Editing a minibinder against a Thiolapillus glycoside hydrolase

The target is a family 73 glycoside hydrolase from Thiolapillus sp., or possibly one domain of it.

Target sequence: MQEPNYVEKKPEPKLSKPGNPEAFTSFMFIAFGSWLTREGFDPKIVIAQSALETGWGRHTPGHNLFGIKSYHEDHMGTKKLVTTEVVNDREVHALAEFSSPNSFDASVRAYIHLIKHTRRYRHIMELLKGLPATAENAEKYITAVHDAGYSTDPKYVIKAMGCYNRVSSIIDSMVN

Starting binder, 63 residues: MDLAKLTEEEQRRYIEELSKSEADVMKLFQDFWENYKGDVKSPGFKNVLKVFVQVGLKIQARQ

In silico complex, binder last:
Amino acid sequence: MQEPNYVEKKPEPKLSKPGNPEAFTSFMFIAFGSWLTREGFDPKIVIAQSALETGWGRHTPGHNLFGIKSYHEDHMGTKKLVTTEVVNDREVHALAEFSSPNSFDASVRAYIHLIKHTRRYRHIMELLKGLPATAENAEKYITAVHDAGYSTDPKYVIKAMGCYNRVSSIIDSMVN
Amino acid sequence: MDLAKLTEEEQRRYIEELSKSEADVMKLFQDFWENYKGDVKSPGFKNVLKVFVQVGLKIQARQ
């Protein structure tokens, strides 16, 4: 029987302030890089998005690496569950993974579900299918998720690409 | 043991000896990460991170 990934939450080490980009990037890459690649993602992009969200690991309340919520709120204050946008009905399970992950694995799983299985985002993986993992294609991905509503920050693409370039430099320095 | 105080060659030998699979690398890394009390900006700590990444990739390449 294969031992599962470590799911028990332990106090996360406080990375040095303002967060340590090398430590955060290495942690994410070691823990999730292969998994993200197998799911069709460029791990550098996903790490960059979490770096932007968490301040390079300085703040990760409830293991939520991506700041994902279980709902969207419209102008009328009406909350619409994220799971009502998925191709399949997985409302209860998806809510638990999106809003209150019990581990970093659960947070990464919620990210994968959000991008691959909700109406807002599922076209994006198809648009970039088979393209090389370049900065140009990373920007196309980040722009597409932003246009789909991933962040309300009008500067999201600029900020996420800044993190991407830093993540890419760190990983390149480690693998050579 | 504080891996960050070892040379890069010693770190690599230690980590490679204890890591036969990706799961071994992750477990060993998590143990190091959770128990490390030193300076996360030190050259030794940065070397440990680099060695874990390289060993993980090497094991992945062997499949």

The site is a largely hydrophobic helical face of the target, including A23, F27, F29, I30 and A31. Target N20 and E22 lie at one end, and M174 and V175, near the C-terminus, lie alongside. The binder meets it with its second and third helices and the loop between them.

All structures and binding outcomes here are computed, not measured. Each step edits the incumbent, the best design so far, and is judged against it.

1. Binder Q54, in helix 3, hydrogen-bonds to the backbone of target M174. Is predicted binding lower or higher after Q54R? Prediction: Higher. R54 keeps that bond, while binder M26 gains contact with target F27 and binder L49 leaves target S26. Arginine's positive charge may suit the target's nearby C-terminus, though the contacts do not establish this. Q54R joins the incumbent.

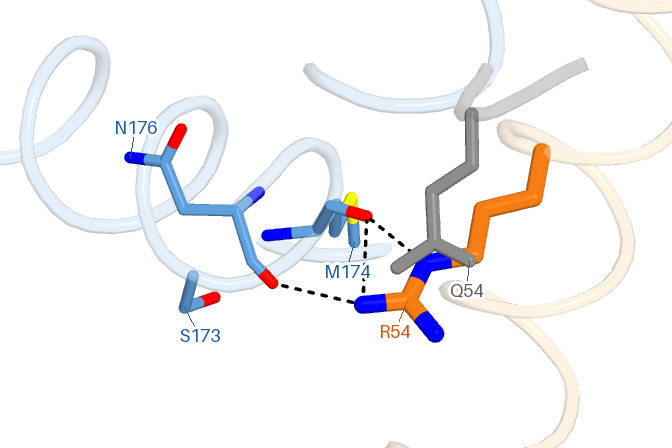
Q54R beside target S173, M174 and N176, with the old side chain gray, the new one orange and target residues blue. The close-ups each come from a single predicted structure, whose polar contacts are dashed; only those that persist from model to model count as bonds in the text.

2. Binder V40, in the loop, grazes target N20, and binder R54 bonds to the backbone of target M174. Does the V40T, R54N variant retain, exceed or fall short of the incumbent's modelled binding? Prediction: Exceeds it. T40 and N54 only brush those same partners, and binder L49 gains contact with target M174. These contacts do not explain the gain, and neither edit can be credited alone. Both are carried forward.

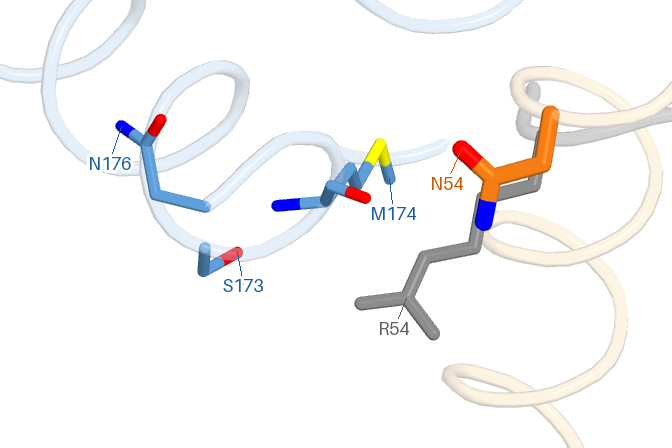
R54N beside target S173, M174 and N176.

3. In the incumbent, W33 of helix 2 rests against target L15, K17, N20 and A23, with a backbone hydrogen bond to K17. What is the expected net effect of W33L on binding? Prediction: A net gain. L33 keeps the bond and packs against target S16, K17 and A23. Binder Y36 and T40 now reach target K17, and T40 hydrogen-bonds to target N20. The smaller hydrophobic side chain probably lets the two loops settle together. W33L is kept.

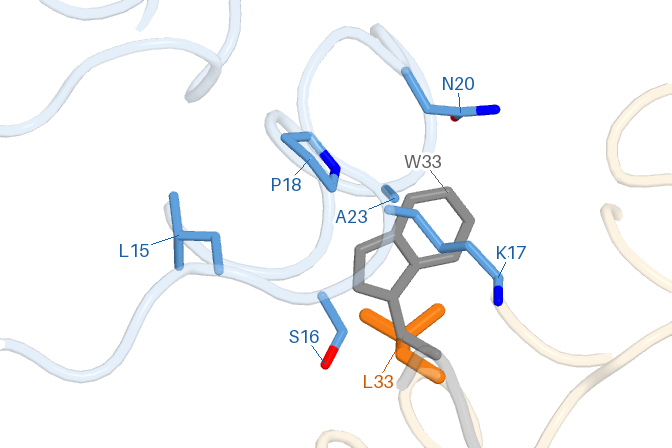
W33L among target L15, S16, K17, P18, N20 and A23.

4. Binder F29, in helix 2, lies against target S26, F27 and I30. Say we engineer F29Y: gain, loss or no real change in predicted binding? Prediction: A large loss. Y29 keeps the packing and adds hydrogen bonds to target S26 and the backbone of target A23 and F27. Burying a hydroxyl against a helix whose backbone is already bonded may cost more than it returns. The incumbent stands.

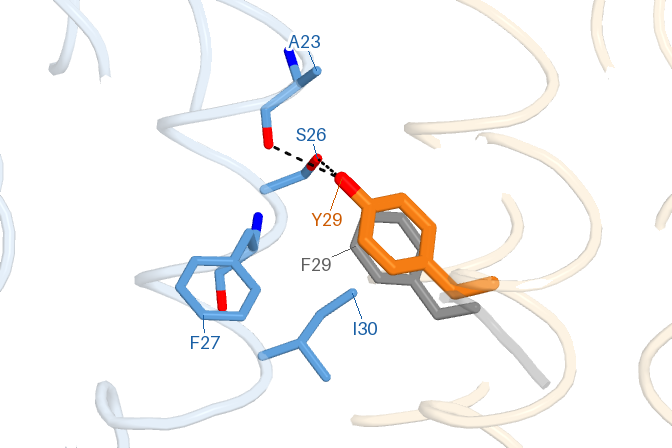
F29Y against target A23, S26, F27 and I30.

5. Binder K5, in an early loop, has no lasting target contact, while binder F29 sits on target S26, F27 and I30. Does the K5D, F29Y variant hold the target more tightly in the model? Prediction: Seemingly not; its grip loosens greatly. D5 stays off the target, and Y29 bonds as in step 4. Tyrosine is the likely cause, since it produced a large loss by itself. Neither edit is kept.

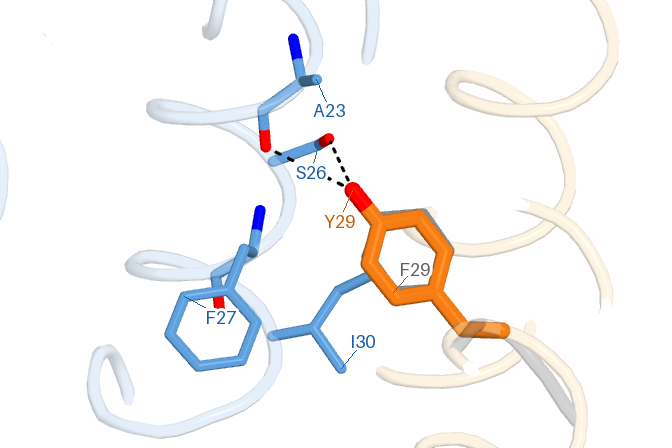
F29Y, from the K5D, F29Y variant, against target A23, S26, F27 and I30.

6. Binder Y36, in the loop after helix 2, packs against target K17 and shares a backbone hydrogen bond with it. Does Y36L make the modelled association less stable? Prediction: Yes, much less stable. L36 keeps the bond but not the packing. Binder L33 loses its bond to target K17, and binder K46 loses its salt bridge to target E22. A flat ring probably supports lysine's long chain better than leucine can. Y36 stays.

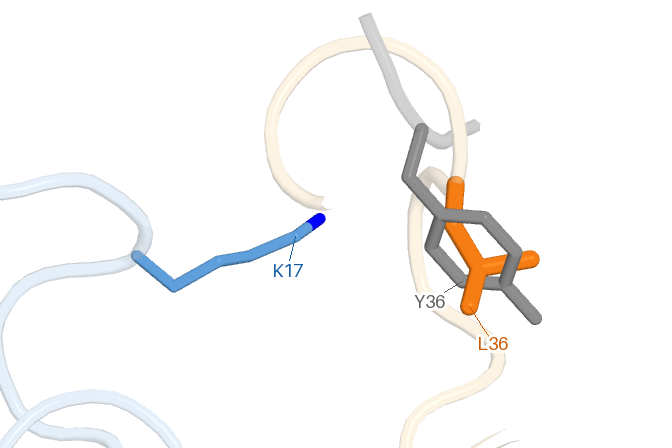
Y36L beside target K17.

7. Binder L33 packs against target S16, K17 and A23, and binder L57, in helix 3, against target F29. Is predicted binding lower or higher after L33S with L57I? Prediction: Lower. S33 keeps the backbone bond to target K17 and hydrogen-bonds to target S16, but gives up the packing. I57 touches target F29 and V175. Lost hydrophobic contact at 33 is the likelier cause, though the edits are not separated. Both are dropped.

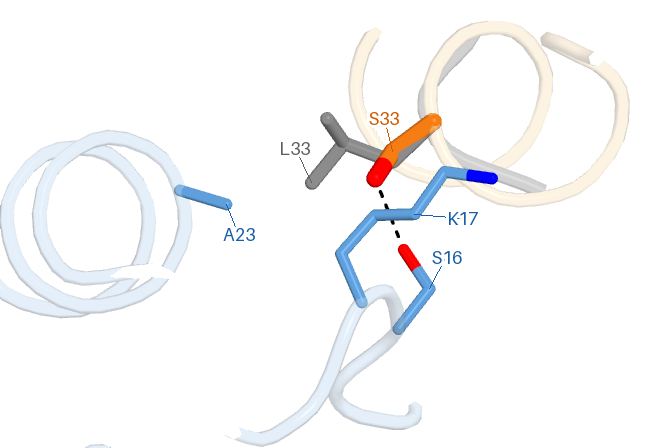
L33S beside target S16, K17 and A23.

8. Binder E17, in helix 1, makes no lasting target contact, while binder L33 touches target S16, K17 and A23. Does the E17A, L33M variant retain, exceed or fall short of the incumbent's computed binding? Prediction: Falls short of it. A17 stays away from the target, and M33 keeps target K17 and A23 but loses S16. Flexible methionine may fit less snugly than leucine, although E17A could contribute. The incumbent is unchanged.

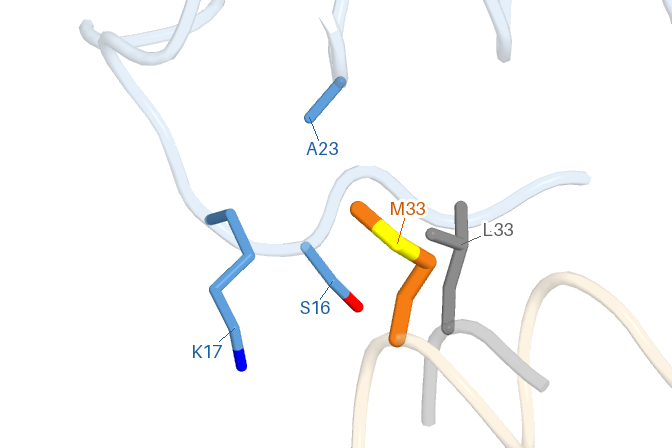
L33M beside target S16, K17 and A23.

9. Binder E34, in helix 2, skims target S16 and K17, and binder L49, in helix 3, packs against target E22 and M174. What is the expected net effect of E34T with L49N? Prediction: No net effect on binding. T34 hydrogen-bonds to target S16, while N49 keeps target E22 and trades M174 for packing and a hydrogen bond with S26. Binder K46 loses its salt bridge, and binder M26 leaves target A31. Gains and losses may cancel. Neither edit is adopted.

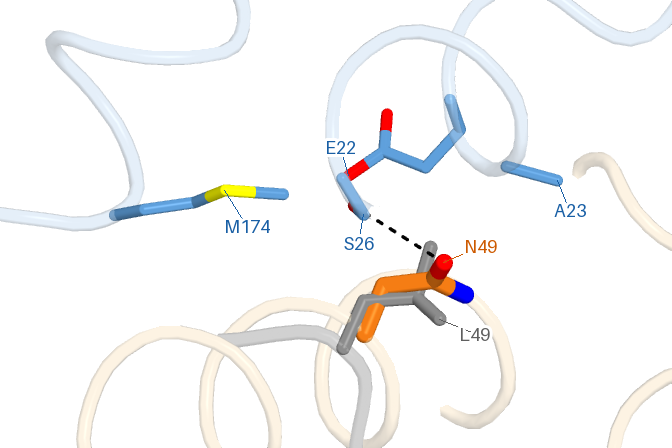
L49N among target E22, A23, S26 and M174.

10. Binder E34 has only glancing contact with target S16 and K17. Say we introduce E34D: gain, loss or no real change in predicted binding? Prediction: No real change. D34 hydrogen-bonds to target S16, as T34 did. A bond at the rim of an interface competes with water, which may be why it adds so little. E34 remains.

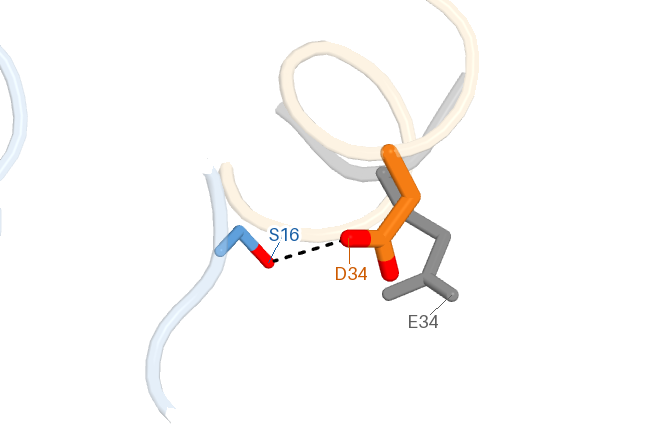
E34D beside target S16.

11. Binder L33 nestles against target S16, K17 and A23. Does the L33Q variant hold the target more tightly in the model? Prediction: Seemingly not; its grip loosens sharply. Q33 still touches target S16 and K17 but loses A23. Binder Y36 stops packing against target K17, and binder L49 against target M174. With the tryptophan, serine and methionine results, this suggests that the spot prefers a compact, nonpolar side chain. L33 stays.

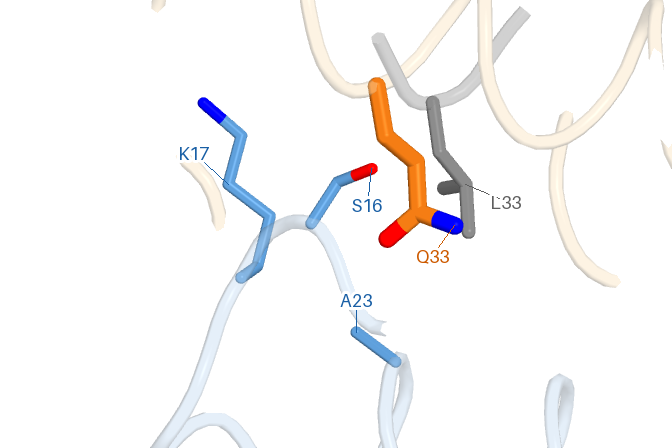
L33Q beside target S16, K17 and A23.

12. Binder T40 packs against target K17 and hydrogen-bonds to target N20. Does T40F make the modelled association less stable? Prediction: Yes, far less stable. F40 touches both residues but cannot make the side-chain bond. Also lost are binder Y36's packing with target K17, binder K46's salt bridge and binder V53's contact with target S26. The ring probably crowds a space suited to something small. T40 is retained.

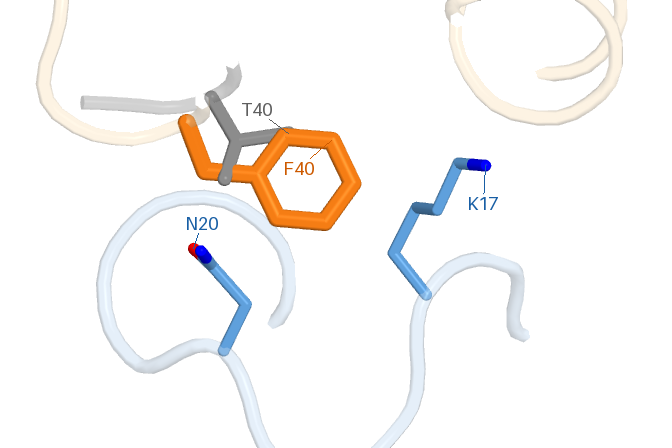
T40F beside target K17 and N20.

13. Binder Q30, in helix 2, lightly touches target S16 and F27, and binder K50, in helix 3, lies against target M174. Is predicted binding lower or higher after Q30M with K50W? Prediction: Lower. M30 packs against target F27, and W50 both packs against target M174 and bonds to its backbone. The added contacts do not account for the loss, and either edit could be responsible. Both are discarded.

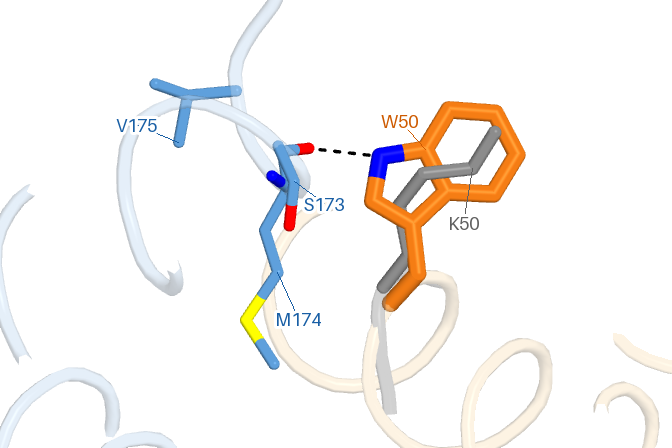
K50W beside target S173, M174 and V175.

14. In the incumbent, N54 hydrogen-bonds to the backbone of target M174, and G56, also in helix 3, has no lasting target contact. Does the N54R, G56A variant retain, exceed or fall short of its predicted binding? Prediction: Exceeds it. R54 bonds to the backbone of target M174 and N176, and A56 packs against target I30. Arginine offers longer reach, while alanine adds a methyl group and generally steadies helices. Either could supply the gain, and both enter the incumbent.

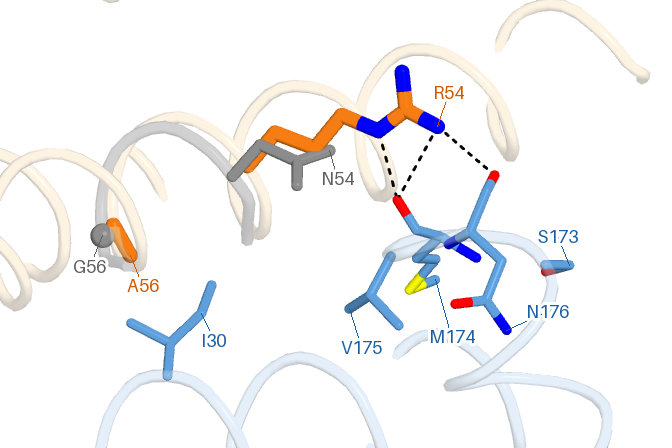
N54R and G56A near target I30, S173, M174, V175 and N176.

15. Binder L49 packs against target E22 and M174, and binder R54 bonds to the backbone of target M174 and N176. What is the expected net effect of L49I with R54F? Prediction: A large net loss in binding. I49 merely grazes target E22, S26 and M174, and F54 has no lasting contact. Phenylalanine's ring cannot hydrogen-bond to backbone carbonyls as the polar residues at 54 can, but looser packing at 49 may also matter. Neither edit is kept.

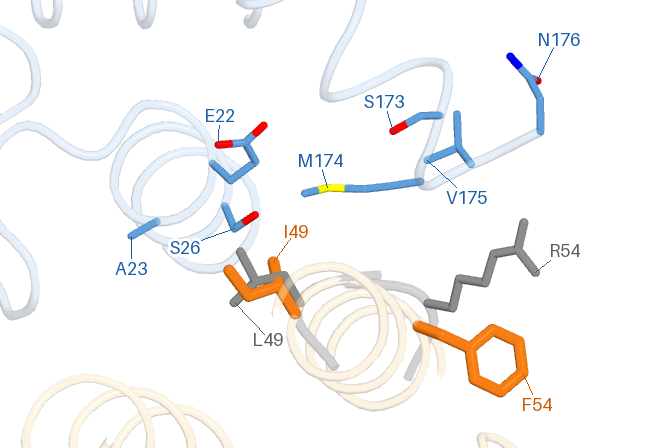
L49I and R54F near target E22, A23, S26, S173, M174, V175 and N176.

16. Binder V53, in helix 3, sits among target S26, F29, I30 and M174. Say we make V53A: gain, loss or no real change in predicted binding? Prediction: Loss. A53 keeps target I30 and M174 but no longer reaches S26 or F29. Removing valine's branches probably leaves a gap that new contacts elsewhere do not offset. V53 stays.

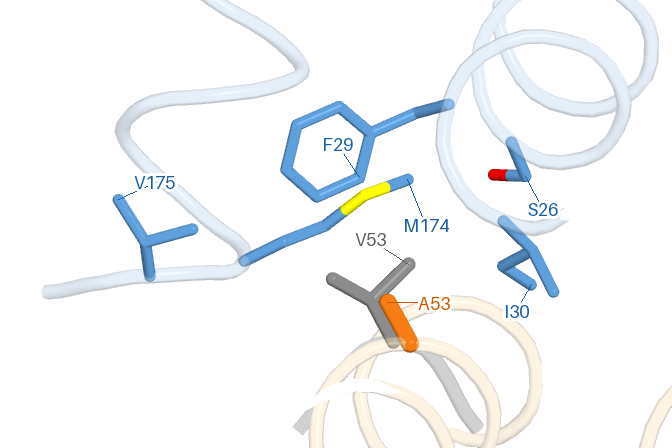
V53A among target S26, F29, I30, M174 and V175.

The best design is the one from step 14, which differs from the start by W33L, V40T, Q54R and G56A. Its predicted binding is far better than the starting binder's, and its interface is modelled with confidence.

Final binder: MDLAKLTEEEQRRYIEELSKSEADVMKLFQDFLENYKGDTKSPGFKNVLKVFVRVALKIQARQ

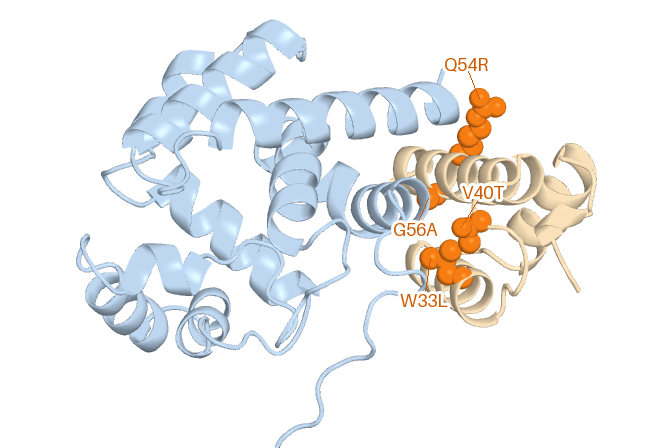
The final complex, with the target pale blue, the binder pale orange and side chains that differ from the start as orange spheres.

Against this target, the predictions favor a closely fitted hydrophobic center. Binder F29 and V53 cover the helix around target S26 and I30, flanked by binder M26, A56 and L57, although only 29 and 53 were tested singly. At the target's K17 loop, they favor leucine at binder position 33, an aromatic ring at 36 and a small residue at 40, where threonine can bond to target N20. At the target's C-terminus, they favor a hydrogen-bond donor such as arginine at binder position 54, with binder L49 and K50 against target M174. Binder K46 pairs with target E22, and position 34 tolerates the polar replacements tried.

The predictions argue against a hydroxyl at binder position 29, a bulky or polar residue at 33, leucine at 36, a large ring at 40 and alanine at 53. Phenylalanine at 54 is also suspect. Extra hydrogen bonds do not reliably improve predicted binding here, so preserve the packing first.